A minibinder for a bacterial succinyltransferase

This site asks a binder to cover exposed hydrophobic side chains on a set of strands while accommodating the acidic groups beside them, which are costly to take out of water. The target is the dihydrolipoyllysine-residue succinyltransferase component of a bacterial 2-oxoglutarate dehydrogenase complex, and the binder has 92 residues. All structures and binding effects here were computed, not measured.

Target sequence: MKKMIKMPKLSANMEMGVLVAWNKQPGETIEKGEVIFEVETDKVVIEIESMVNGTLEEVFFEEGDEVGINEVVAVLECGEQDGENG

Starting binder: MSKAEKLKKLLKEFDKIDIESEKDKEIFDALKKLREEAIKVIEAKENGNKIEGVDKEILSNLRKIRRQLPKKLRMLIIEITLKFYEIIEELQ

Predicted starting complex, target first:
């Protein structure tokens, strides 16, 4: 199962964030609660944690890129147990 | 429109890339490999075979190539890649 990770809206006035760090690389496993990447907005750096267990399959942006809200930044490969609502 | 027809439309998007320079040839070659993977998915579906998904080496190579592109072209490649992911998920 693929899960698309989007740039979150971290404040009411946010239109974009700067991706300042990848803490995981494509091919690495990710546990729920682990930091995947870090975003700078308004000179504050916020760590973005995974909501699921999985493997980082794809990254679309590099460190230093400006990314708009709701743009897909990554794709995770998740197990079926994480999609139990389905 | 059938899922196979959607994938064939995605393959036609690859033809929109104007291949006039050596840098464009590198992009074309990478997209051609993704196109070949898409064809394998269609054939597996038609034959009732297991759909294996996309070779991660192909995705890694596309990622390297798009980093070298102007933002406009980079975003186009990202859009094509996302459509491919969406179509593959629908076919499984």
């Amino acid at each position: 199962m693929k899960k698309m990770i989007k740039m979150p809206k971290l404040s009411a006035n946010m239109e974009m964030g700067v991706l300042v760090a990848w803490n995981k690389q494509p091919g690495e496993t990710i546990e729920k609660g682990e930091v995947i990447f870090e975003v700078e907005t308004d000179k504050v750096v916020i760590e973005i944690e995974s909501m699921v267990n999985g493997t980082l399959e794809e990254v679309f942006f590099e460190e230093g890129d400006e990314v708009g809200i709701n743009e897909v930044v990554a794709v995770l490969e998740c197990g079926e147990q994480d999609g139990e609502n389905g | 429109m059938s899922k196979a027809e959607k994938l064939k439309k995605l393959l036609k998007e690859f033809d929109k890339i104007d291949i006039e320079s050596e840098k464009d040839k590198e992009i074309f070659d990478a997209l051609k490999k993704l196109r070949e993977e898409a064809i394998k998915v269609i054939e597996a579906k038609e034959n009732g075979n297991k759909i294996e998904g996309v070779d991660k080496e192909i995705l890694s190579n596309l990622r390297k190539i798009r980093r070298q592109l102007p933002k406009k072209l980079r975003m186009l490649i990202i859009e094509i890649t996302l459509k491919f992911y969406e179509i593959i998920e629908e076919l499984q």

In the starting model, the binder's fourth helix laid Ile78, Thr81, Leu82 and Tyr85 against target Phe60, with Met75 on target Phe61. From its third helix, Arg63 and Arg66 formed salt bridges with target Glu58. Each step made one replacement in the best design so far and was judged against that design.

The sequence containing leucine 82 to tyrosine was predicted to bind far more loosely. Leu82 had sat against target Met4, Phe60 and Val72, whereas the variant had no reliable placement on the target. A rigid, hydroxyl-bearing ring was probably too much for that hydrophobic space, and leucine stayed.

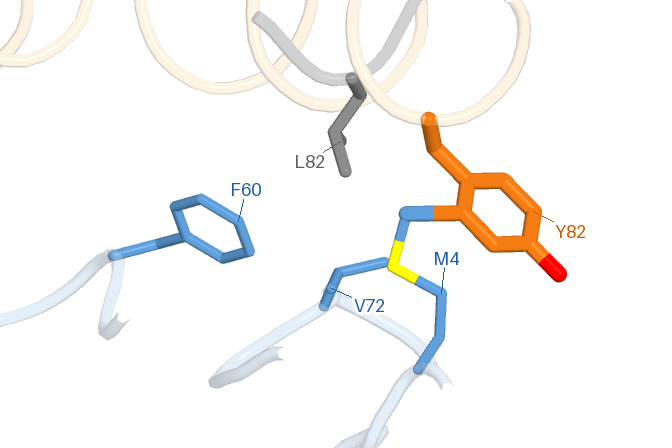
Leucine 82 to tyrosine, with the old side chain in gray, the new one in orange, and target Met4, Phe60 and Val72 in blue. Throughout, dashed lines are the polar contacts of just the one model drawn; only those that persist from model to model count as bonds in the text.

With leucine 59 to phenylalanine, the modelled hold on the target was neither appreciably firmer nor looser. Leu59, on the third helix, had grazed target Glu57 and Glu58, and the ring grazed only Glu58. Binder Arg67 gained a salt bridge to target Asp65 while binder Met75 left target Phe61, changes that may have offset each other. The starting design stood.

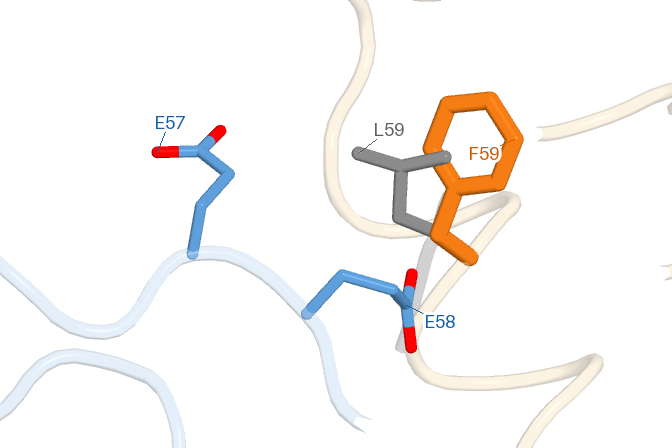
Leucine 59 to phenylalanine, beside target Glu57 and Glu58.

Under glutamate 89 to asparagine, the interface was predicted to become stronger, and the replacement was carried forward. Both residues, late in the fourth helix, lay against target Lys2 and hydrogen-bonded to its backbone, so the contacts alone did not explain the gain. Possibly a neutral amide kept that bond without bringing more negative charge to an acidic surface.

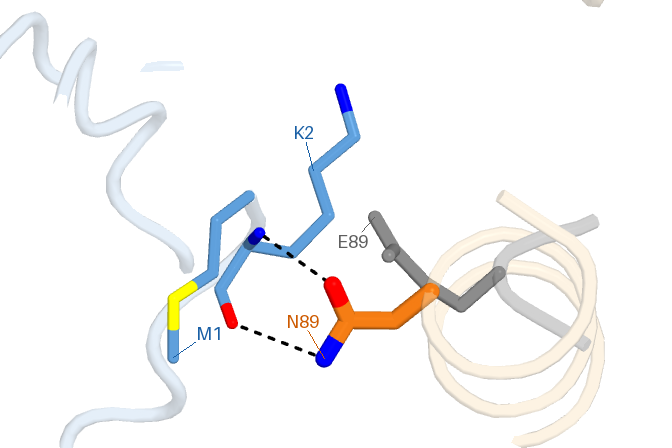
Glutamate 89 to asparagine, with target Met1 and Lys2.

Given leucine 59 to methionine, the binder was expected to bind far worse, so leucine remained. Its glancing contact with target Glu57 and Glu58 gave way to a complex that could not be modelled with confidence. So marginal a contact did not account for so large a loss.

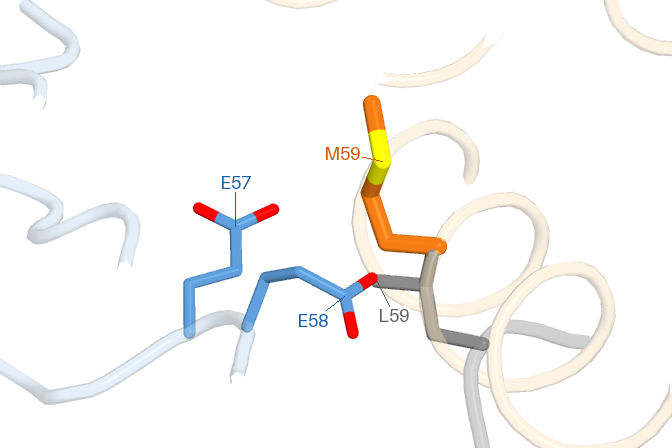
Leucine 59 to methionine, with the variant laid onto the earlier design's pose near target Glu57 and Glu58.

In the arginine 66 to methionine variant, the computed association was weaker than in the best design so far. Arg66 had paired with target Glu58, hydrogen-bonded to the backbone of target Val59 and leaned on target Phe60. Methionine lay on target Phe60 and Phe61, and the binder shifted. Its Arg63, Lys71 and Arg74 now met target Phe60, Glu71 and Phe61, respectively, but Arg63 left target Pro26, and Arg67 lost its packing and salt bridge with target Glu62. The new packing apparently could not repay the lost polar bonds, and arginine was retained.

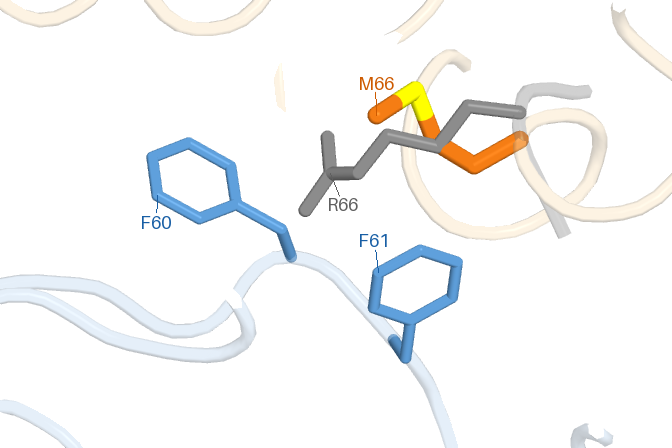
Arginine 66 to methionine at target Phe60 and Phe61, with the old binder laid onto the new pose.

In the leucine 82 to phenylalanine variant, the predicted interaction was greatly weakened. Leucine's fit against target Met4, Phe60 and Val72 gave way to an uncertain binding mode, and the variant was dropped. Since phenylalanine lacks tyrosine's hydroxyl, the bulk of the ring seemed the likelier problem for both.

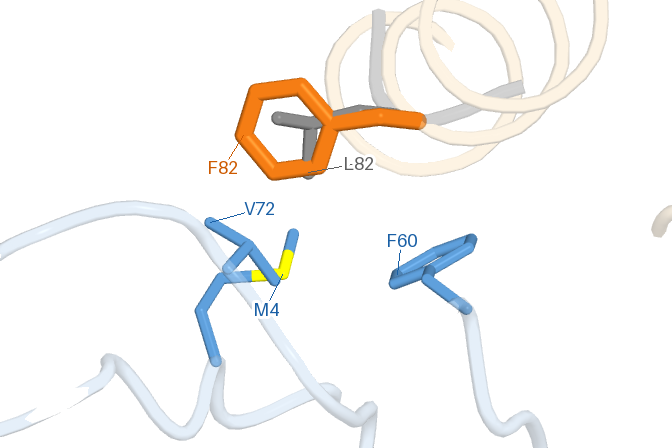
Leucine 82 to phenylalanine, among target Met4, Phe60 and Val72.

The sequence containing arginine 63 to valine was computed to bind far more loosely and was set aside. Arg63 had stretched along target Pro26, Glu58 and Val59, forming a salt bridge with the glutamate. No dependable complex emerged with valine, which presumably lacked both the reach and the charge for that job.

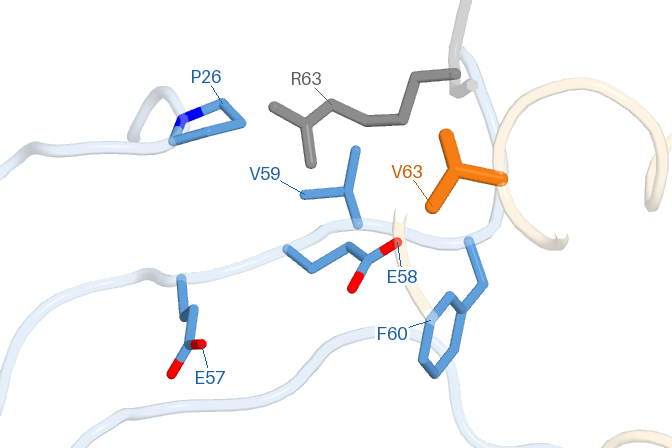
Arginine 63 to valine, with target Pro26, Glu58, Val59 and their neighbors.

Judged against the best design so far, isoleucine 78 to valine left the predicted hold about as firm. Ile78 had touched target Phe60 and Phe61, while valine reached only Phe60. A shorter side chain with the same beta branching seemed sufficient, but it offered no advantage, and isoleucine stayed.

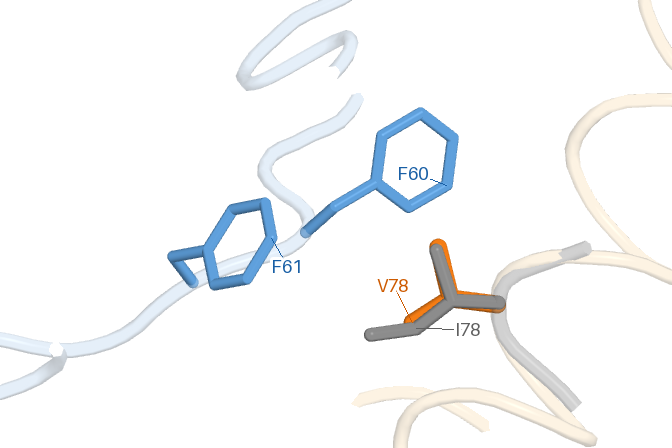
Isoleucine 78 to valine, beside target Phe60 and Phe61.

Under arginine 74 to proline, the modelled interface became far weaker. Arg74, early in the fourth helix, had only brushed target Asp65, yet the variant could not be placed convincingly and was discarded. Proline restricts the backbone and has no amide hydrogen, so it may have distorted the helix that carried the hydrophobic contacts.

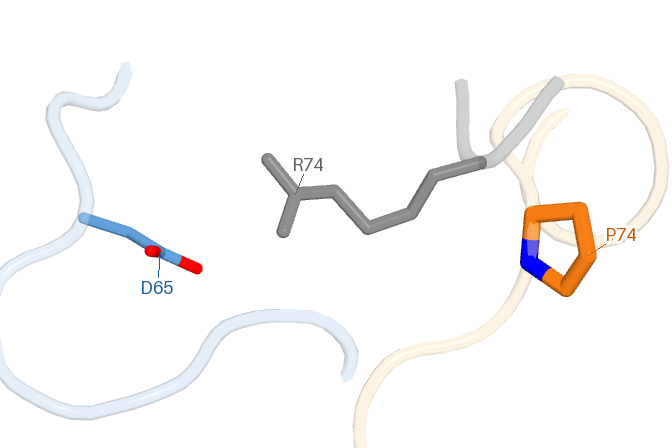
Arginine 74 to proline, near target Asp65.

Given isoleucine 78 to leucine, the binder was predicted to bind far worse, and isoleucine was again kept. Its packing on target Phe60 and Phe61 had no trustworthy counterpart in the variant. Because leucine has the same volume and the smaller valine had been tolerated, branching at the beta carbon probably mattered more than size.

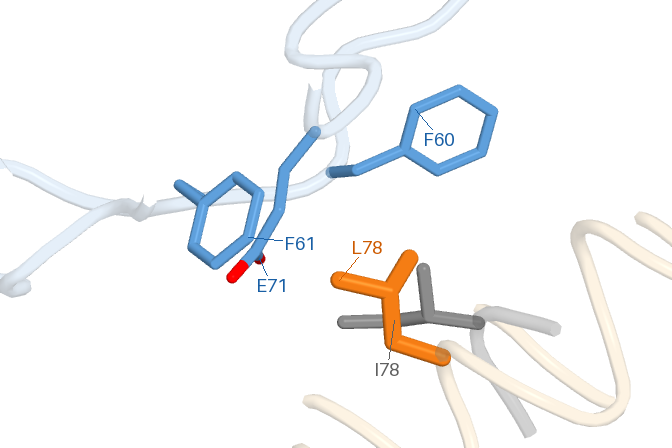
Isoleucine 78 to leucine, with target Phe60, Phe61 and Glu71.

In the arginine 63 to proline variant, the computed association was far weaker. The binder's position became uncertain, and proline could not have reproduced arginine's salt bridge to target Glu58. It may also have bent the third helix, although the valine result suggested that losing the long, charged side chain could be enough. Arg63 remained.

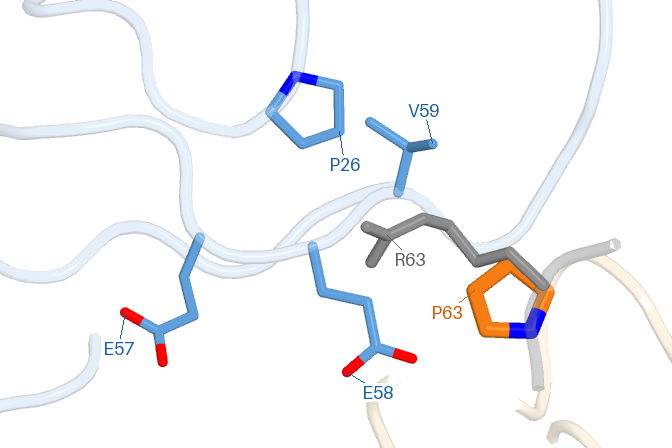
Arginine 63 to proline, with target Pro26, Glu57, Glu58 and Val59.

In the arginine 74 to histidine variant, the predicted interaction was roughly preserved. Arginine's faint contact with target Asp65 disappeared, and histidine found no consistent partner. Binder Glu86 picked up target Met4, while binder Arg63 and Arg67 let go of target Pro26 and Glu62, respectively. Histidine was not adopted, but its tolerance suggested that proline's trouble here had come from the backbone.

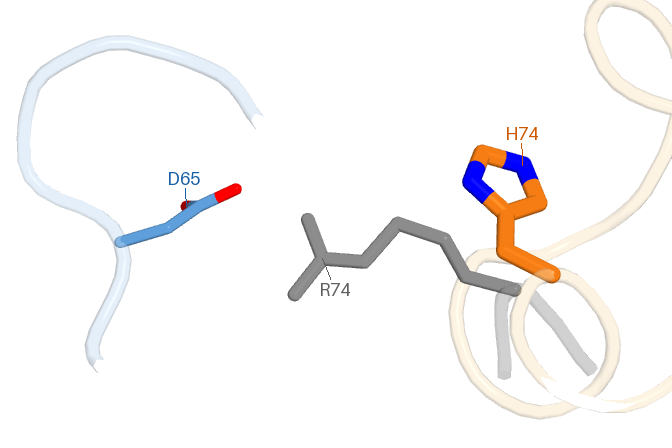
Arginine 74 to histidine, near target Asp65.

The sequence containing leucine 59 to phenylalanine, this time alongside binder Asn89, was predicted to bind more tightly and became the best design so far. As before, the ring only skimmed target Glu58, where leucine had skimmed Glu57 too. Binder Arg66 lost its salt bridge to target Glu58, and binder Tyr85 lost a hydrogen bond to that glutamate and its contact with target Phe60. These losses did not explain the gain. Since the same replacement had been neutral earlier, its value may have depended on the surrounding sequence.

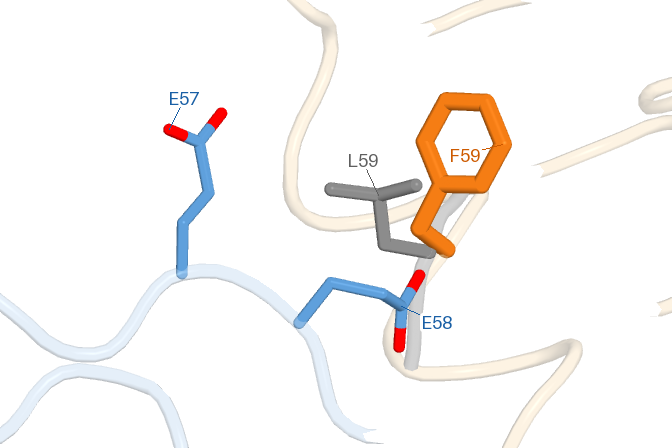
Leucine 59 to phenylalanine, with target Glu57 and Glu58.

With tyrosine 85 to glutamine, the modelled hold was far looser. Tyr85 had spread across target Lys2, Glu57, Glu58 and Val75, whereas the variant found no convincing seat. Glutamine can form hydrogen bonds, but it probably could not replace a broad ring lying on the valine and the stems of the charged residues. Tyrosine was kept.

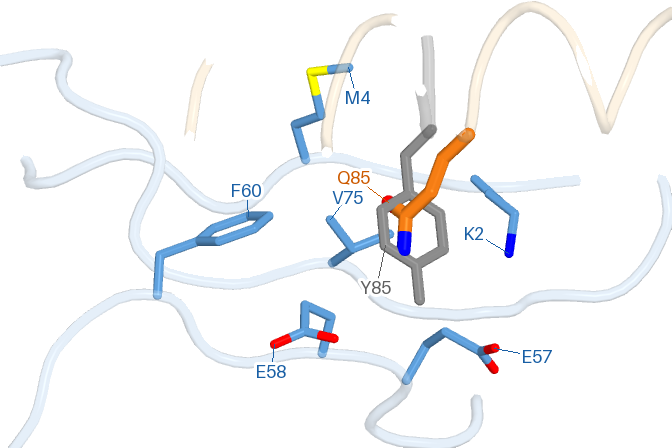
Tyrosine 85 to glutamine, with target residues including Lys2, Glu57, Glu58 and Val75.

Under glutamine 92 to arginine, the interface was expected to become weaker. At the binder's C-terminus, glutamine had lightly touched target Met1, Lys2 and Glu77, and arginine kept only the slight contact with Met1. Binder Arg66 and Tyr85 regained their polar bonds to target Glu58, so the contacts gave no clear reason for the decline. Repulsion near target Lys2 was one possibility, and glutamine stayed.

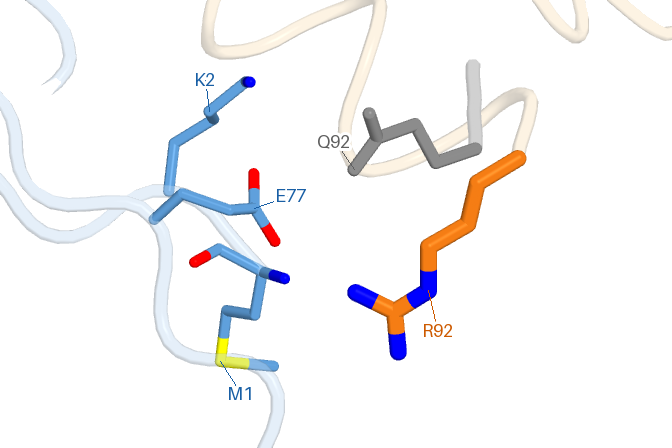
Glutamine 92 to arginine, near target Met1, Lys2 and Glu77.

Given tyrosine 85 to methionine, the binder was computed to bind far worse. No credible arrangement replaced the ring's contacts with target Lys2, Glu57, Glu58 and Val75, and the variant was dropped. With polar and nonpolar flexible chains both faring badly, tyrosine's flat shape, perhaps with its hydroxyl, seemed to be what counted.

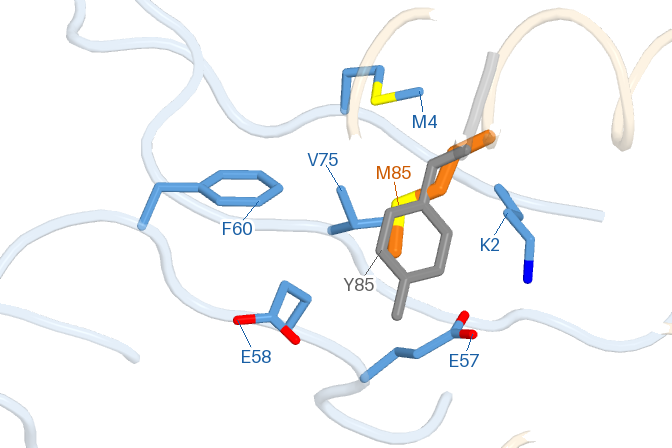
Tyrosine 85 to methionine, with target Lys2, Glu57, Glu58, Val75 and nearby residues.

In the leucine 82 to valine variant, the predicted association was stronger, and the replacement was kept. Valine gave up leucine's contact with target Met4 but held target Phe60 and Val72, while binder Ile78 gained contact with target Phe61. A smaller residue may have let the helix settle more comfortably, consistent with the poor results for both aromatic rings here.

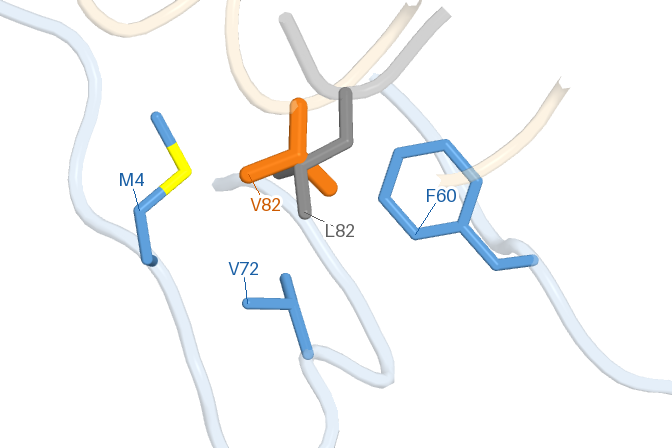
Leucine 82 to valine, among target Met4, Phe60 and Val72.

The best design overall combined leucine 59 to phenylalanine, leucine 82 to valine and glutamate 89 to asparagine. It was predicted to bind far better than the start, with a confidently modelled interface.

Final binder: MSKAEKLKKLLKEFDKIDIESEKDKEIFDALKKLREEAIKVIEAKENGNKIEGVDKEIFSNLRKIRRQLPKKLRMLIIEITVKFYEIINELQ

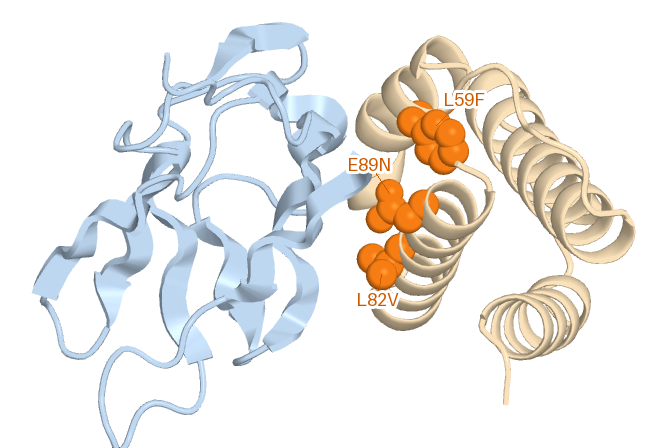
The whole final complex, with the target in pale blue, the binder in pale orange and side chains that differ from the start as orange spheres.

The predictions favored a closely fitted helical face over target Phe60, Phe61 and Val72, built from binder Met75, Thr81, a beta-branched hydrophobic residue at 78 and a compact one at 82. Beside it they favored tyrosine at 85, followed by binder Ile88 against target Lys2 and a neutral amide at 89 bonding to that lysine's backbone. The polar edge suited binder arginines, with Arg63 pairing with target Glu58, Arg66 bonding to the backbone of target Val59, and Arg67, which was never varied, pairing with target Glu62 and Asp65. Phenylalanine at binder position 59 helped only in the design carrying Asn89. On the binder, the predictions argued against aromatic rings at 82, leucine at 78, flexible chains at 85, methionine at 59, arginine at 92, proline in either contacting helix, and giving up Arg63 or Arg66.